Designing a nanobody against a helix-turn-helix protein

The target was a helix-turn-helix domain-containing protein from Gammaproteobacteria.

Target sequence: MTIQEMLQKLIELGFSQRAIAERVGVSQPTIYRATQGAAIRYEAGRAIELLYREQLKLSDSCQSKDC

Starting nanobody, numbered sequentially along the chain: EVQLLESGGGLVQPGGSLRLSCAASGFPVHLSLMSWVRQAPGKGPEWVSGIRAYDGATYYADSVQGRFTISRDNSKNTLYLQMNSLRAEDTAVYYCARTIPSDYDDNPENWRIASRGQGTLVTVSS

The two are predicted to dock like this:
């Protein structure tokens, strides 16, 4: 999965670009540019991936437990 | 294809309760940003409540805070609105909606509707 695809999934889960930016430690324009396919710094990309992986764990746990 | 079907509306006396259901298909409700929106006769749409997917946070318009409760059931792919202490001003068609956040604004009132159902009528009358 690309960072762009991960960001789109996070947005569908209810993260605004501002909320992602705050969680990752970057500016909202940086997140906007990444949603458009722009390159981002390694640390920001890793933080986005970690945030997305956390949401995958919550999704799997929710499906295992009747939410 | 995305479908949303609201049910549970009806006629109820002031102070009464109703539970609305929204059966969803084509997408997982627990992974989606879900909202209830209502439209009273002759008025524009009004956001009522929302539930965010990633943290389960719930939000309510000031007019319904403390009386309405939004919830979801993943096993039935269904969104609910428990409405208590109903008042005449709650009379409206209630819509279930799949929504997305705006690019910059985190305010739930500004979540954008991606899809919604045909609605269910709630009438609160003596």
């Amino acid at each position: 999965m690309t960072i762009q695809e991960m960001l789109q999934k996070l947005i569908e889960l209810g993260f605004s670009q501002r909320a992602i930016a705050e969680r990752v430690g970057v500016s909202q324009p940086t997140i906007y540019r990444a949603t458009q396919g722009a390159a981002i710094r390694y640390e920001a990309g890793r933080a986005i991936e970690l945030l997305y992986r956390e949401q995958l764990k919550l999704s799997d746990s929710c499906q295992s437990k009747d939410c | 294809e995305v479908q949303l079907l609201e049910s549970g509306g009806g006629l109820v006396q002031p102070g009464g309760s109703l539970r609305l259901s929204c059966a969803a298909s084509g997408f997982p409700v627990h992974l989606s940003l879900m909202s209830w929106v209502r439209q009273a006769p002759g008025k524009g749409p009004e956001w009522v409540s929302g539930i965010r997917a990633y943290d389960g946070a719930t939000y309510y318009a000031d007019s319904v805070q403390g009386r309405f409760t939004i919830s979801r059931d993943n096993s039935k792919n269904t969104l609910y609105l428990q409405m208590n202490s109903l008042r005449a001003e709650d009379t409206a068609v209630y819509y279930c909606a799949r929504t997305i956040p705006s690019d910059y604004d985190d305010n739930p009132e500004n979540w954008r509707i991606a899809s919604r159902g045909q609605g269910t009528l709630v009438t609160v009358s003596s």

All structures and binding effects here were computed rather than measured, so experiments might show something different.

In round 1, the binder replacement D103->N in CDR3 seemed to leave predicted affinity about where it was. Neither version could be placed reliably on the target, so no contacts explained why removing the charge mattered so little. The starting design remained the baseline.

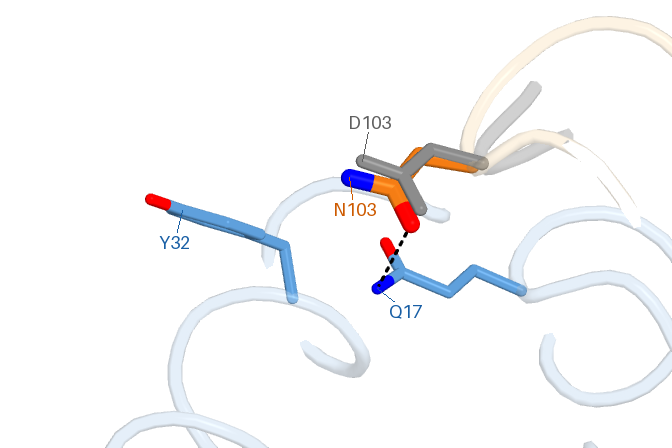
D103->N, with the old side chain gray, the new one orange, and target residues Q17 and Y32 blue. The close-ups each come from a single predicted structure, whose polar contacts are dashed; a bond that most other predictions lack is treated as absent in the text.

Round 2 evaluated R52->S in CDR2, and the result was a looser predicted binder than the baseline. A long, positive side chain became a short, neutral one, but with both binding modes uncertain, the cause stayed unclear. R52 was kept.

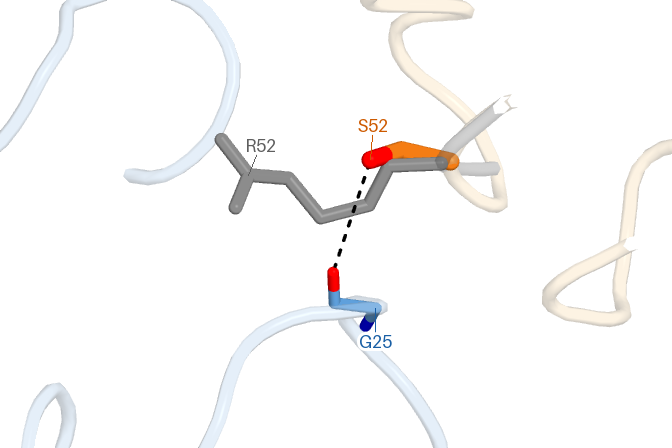
R52->S with target G25, the old binder laid onto the new pose.

Round 3 tested G56->A in CDR2, which helped predicted binding. The nanobody now took up a credible position, with its A56 just grazing target C67. So slight a contact hardly explained the gain, and alanine may instead have steadied the loop by restricting its backbone. This became the baseline.

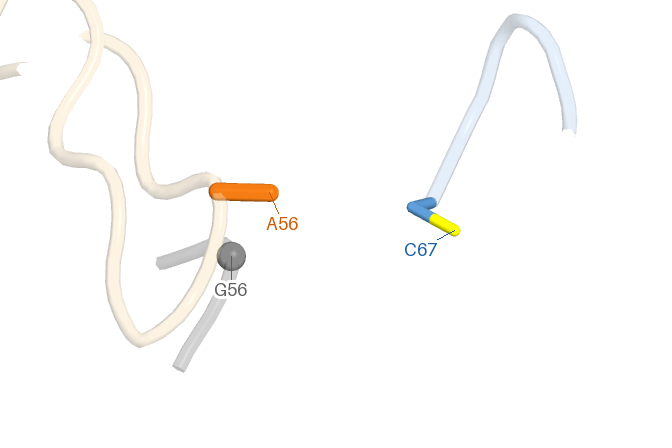
G56->A with target C67.

In round 4, Y54->F in CDR2 appeared to lower predicted affinity. The tyrosine had rested against target L13, G14 and F15, with a backbone-to-backbone hydrogen bond to L13. With phenylalanine, no dependable complex emerged. The two differ only by a hydroxyl, suggesting that this group mattered, and Y54 stayed.

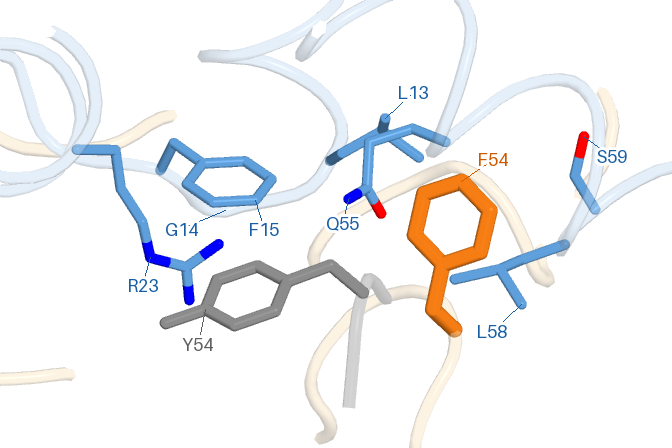
Y54->F laid onto the earlier design's pose, with target residues including L13, G14 and F15.

Round 5 concerned Y54->M, and the variant was modelled as a weaker binder than the baseline. Tyrosine's fit against target L13, G14 and F15 again gave way to an uncertain placement. A flexible hydrophobic chain was apparently no substitute for the hydroxyl-bearing ring, and it was dropped.

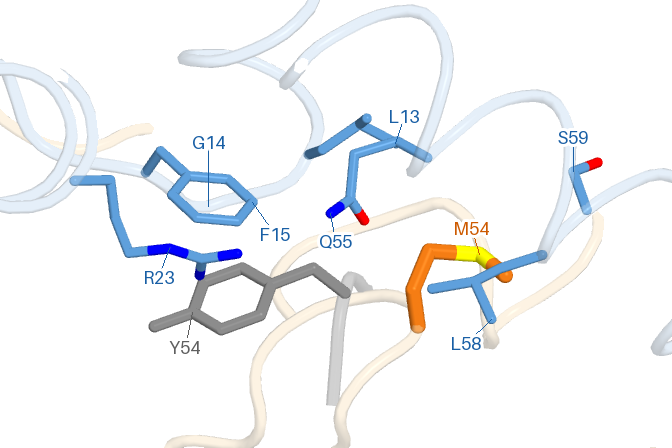
Y54->M with target residues including L13, G14, F15 and R23.

Binding was next evaluated for L31->K in CDR1, which improved the prediction in round 6. Leucine had lain against target L13 and S59. Lysine kept the S59 contact and formed a salt bridge with target D60. That charge pairing plausibly outweighed losing both the L13 contact and a hydrogen bond from binder D103 to target Q17. K31 joined A56 in the baseline.

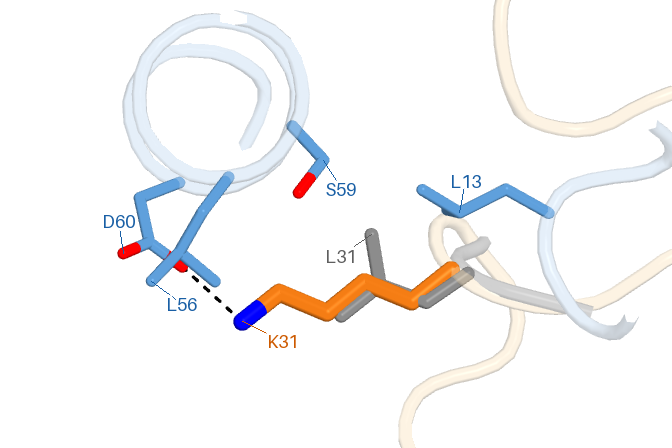
L31->K with target L13, L56, S59 and D60.

In round 7, A114->L in CDR3 seemed to raise predicted affinity. Neither residue made lasting contact with the target. Elsewhere, however, binder R98 gained a salt bridge with target E12, and binder I100 settled against target I11 and E12. The larger side chain may have acted indirectly by shaping CDR3, and it was carried forward.

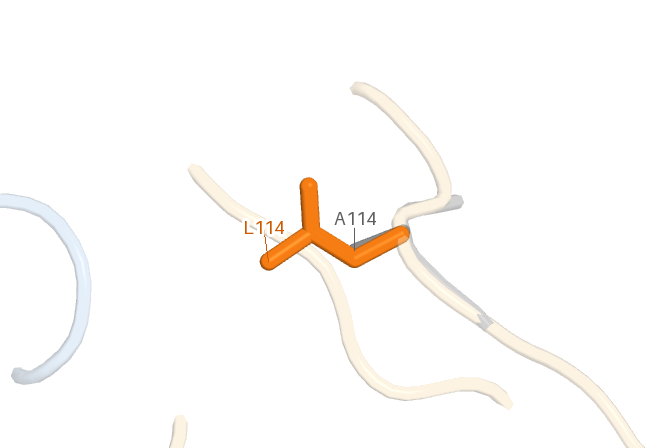
A114->L, with no target residue near enough to draw.

Round 8 examined Y54->W, which gave a looser predicted binder than the baseline. Tryptophan preserved both the backbone hydrogen bond to target L13 and the packing against target L13, G14 and F15. The contacts therefore did not explain the decline, and tyrosine was retained.

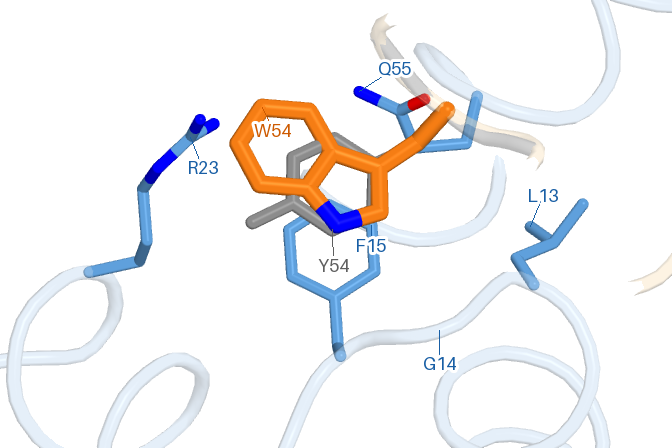
Y54->W with target L13, G14, F15, R23 and Q55.

Round 9 paired P101->H with D103->L in CDR3, which hurt predicted binding badly. Proline had nestled against target I11, G14 and S16. Histidine kept the latter two and hydrogen-bonded to the G14 backbone, but lost I11. At binder position 103, aspartate had only brushed target Q17, Q28 and Y32, whereas leucine met target I11 and used its backbone to hydrogen-bond to Q17. Meanwhile, binder D73 lost contact with target K65, and binder R98 lost its salt bridge to target E12. The local gains may have come at the expense of the wider fit, though neither replacement could be blamed alone. Both were discarded.

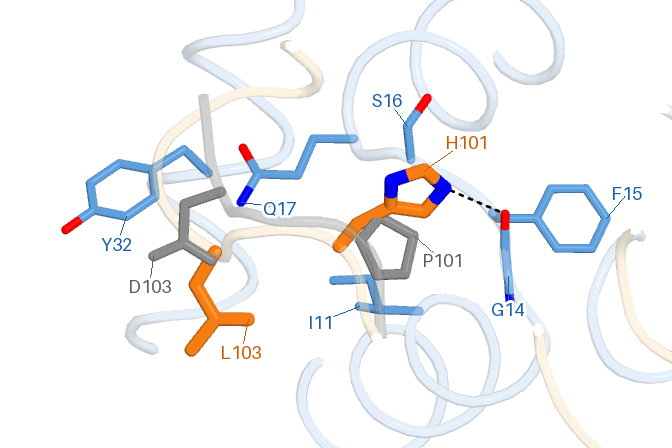
P101->H and D103->L with target residues including I11, G14, S16 and Q17.

In round 10, A53->Y in CDR2 appeared to leave predicted affinity far lower. Alanine had sat against target L13, their backbones joined by a hydrogen bond, while the variant had no trustworthy placement. Such a close approach probably left too little room for a ring. A53 stayed.

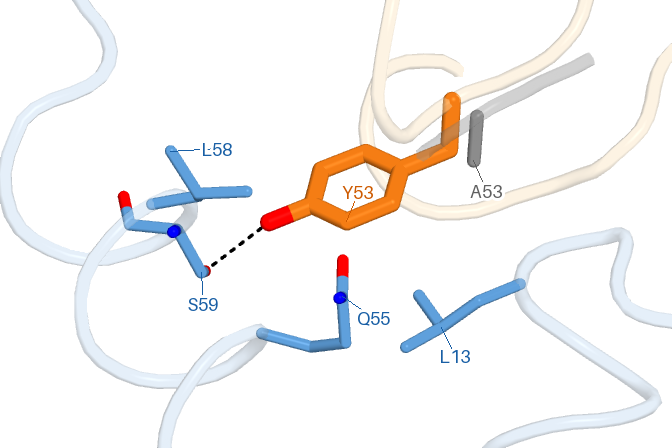
A53->Y with target L13, Q55, L58 and S59.

Round 11 evaluated A56->I, and the result was a much weaker predicted binder than the baseline. Alanine's light touch on target C67 gave way to an unresolved binding mode. Since alanine had also beaten glycine, the position seemed to suit a methyl group but not a bulky, branched chain. A56 was kept.

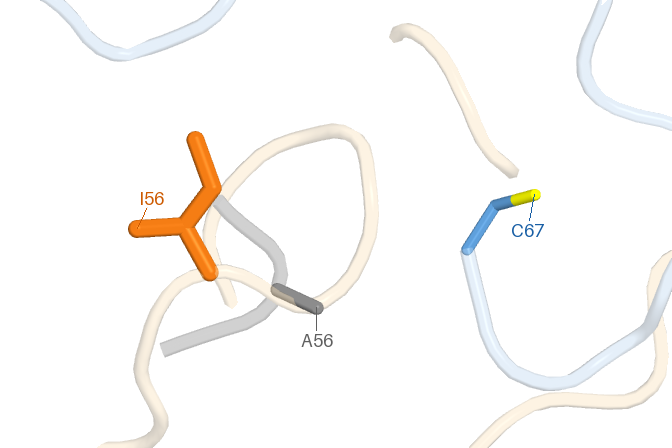
A56->I laid onto the earlier design's pose, with target C67.

Round 12 tested Y104->F together with D106->E in CDR3, which helped predicted binding. Tyrosine had leaned on target Y32, and the less polar phenylalanine reached target Q28 as well. Glutamate preserved aspartate's hydrogen bond to target S16, but lay against target R18 without the former salt bridge. The bridge from binder R98 to target E12 also disappeared. Better packing may have compensated, although the two replacements' contributions could not be separated. Both entered the baseline.

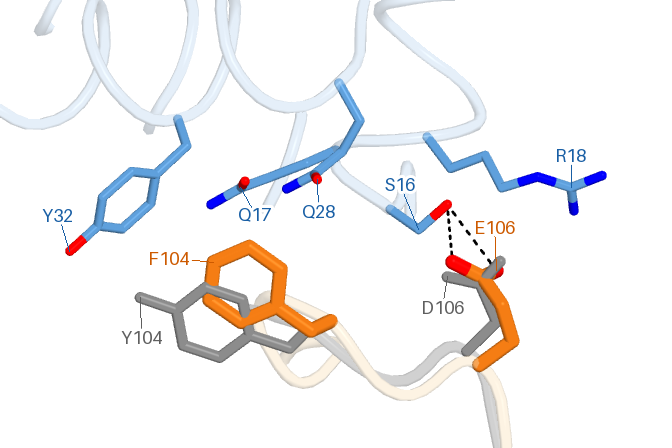
Y104->F and D106->E with target S16, Q17, R18, Q28 and Y32.

In round 13, Y54->W was tried on this newer baseline and seemed to reduce predicted affinity sharply. Tryptophan still covered target L13, G14 and F15, but this time the backbone hydrogen bond to L13 was lost, as was one from binder framework residue R72 to the backbone of target C67. The larger ring may have nudged the partners out of alignment. Y54 remained.

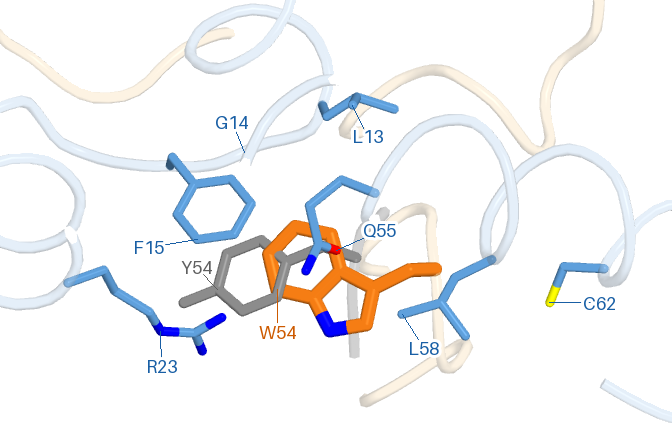
Y54->W with target residues including L13, G14, F15 and C62.

Round 14 combined H30->F in CDR1 with P101->R in CDR3, producing a far looser predicted binder than the baseline. Histidine had hydrogen-bonded to the backbone of target S59, and proline had fitted against target I11, G14 and S16. The variant could not be positioned with confidence. Phenylalanine's side chain cannot make that hydrogen bond, and arginine is long, flexible and charged, so either or both might have been responsible. Neither was kept.

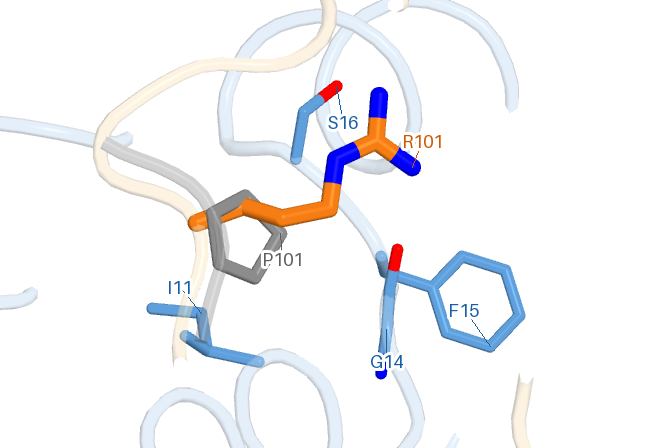
P101->R laid onto the earlier design's pose, with target I11, G14, F15 and S16.

Round 15 assessed P101->L alone, which greatly harmed predicted binding. Proline's contacts with target I11, G14 and S16 gave way to an uncertain complex. Every variant lacking this proline had fared much worse, suggesting that its compact ring and constrained backbone mattered more than hydrophobicity alone. The baseline stood.

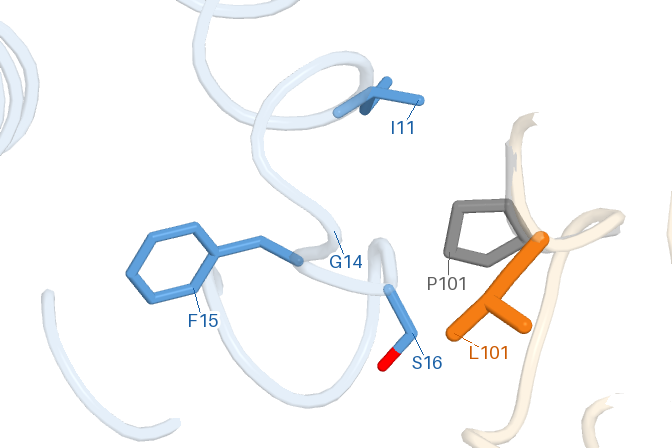
P101->L with target I11, G14, F15 and S16.

In round 16, R98->Y in CDR3 appeared to leave predicted affinity much lower. Both residues only skimmed target E12, and the losses lay elsewhere. Hydrogen bonds from binder H30 to target S59 and from binder D103 to target Q17, the latter present again in the baseline, vanished, and binder F104 left target Q28. Arginine may have supported the loop arrangement behind those contacts, and it was retained.

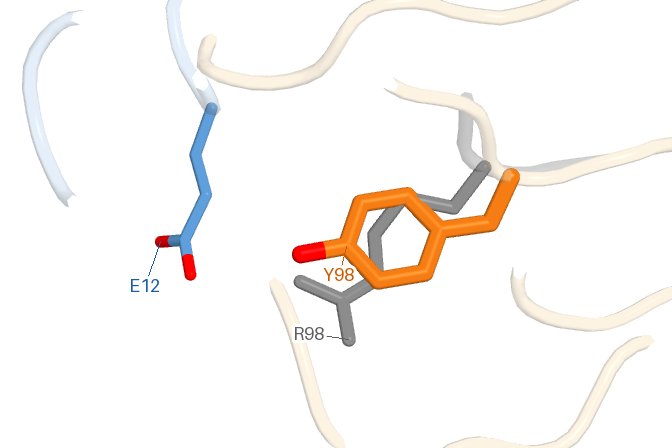
R98->Y with target E12.

The best design was thus the baseline from round 12, carrying L31->K, G56->A, Y104->F, D106->E and A114->L. It was predicted to bind far better than the start, although its modelled interface was only moderately certain.

Final sequence: EVQLLESGGGLVQPGGSLRLSCAASGFPVHKSLMSWVRQAPGKGPEWVSGIRAYDAATYYADSVQGRFTISRDNSKNTLYLQMNSLRAEDTAVYYCARTIPSDFDENPENWRILSRGQGTLVTVSS

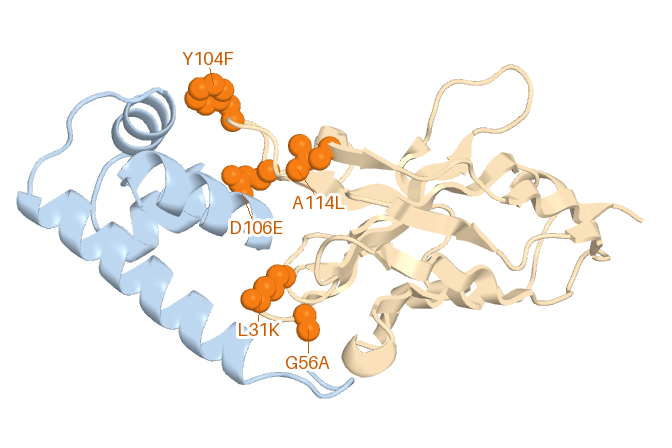
The final complex, with the target pale blue, the binder pale orange, and side chains that differ from the start as orange spheres.

Overall, the predictions favored a binder fitted closely to the target stretch from I11 to S16. Binder L33, A53 and Y54 made backbone hydrogen bonds there, while R52, I100 and P101 added packing. The preferred side chains were small alanines at 53 and 56, tyrosine at 54 and proline at 101.

Around this core, the predictions favored lysine at binder position 31 facing target D60 and, as a pair, phenylalanine at 104 against target Q28 and Y32 with glutamate at 106 beside target S16 and R18. Binder H30 and D103 supplied hydrogen bonds, and framework residues R72, D73 and N74 met the target's C-terminal tail. Binder R98 and L114 were preferred despite little direct contact. The changes to avoid, on these predictions, were adding bulk at 53 or 56, shortening R52 to serine, and exchanging Y54, R98 or P101 for the alternatives tried.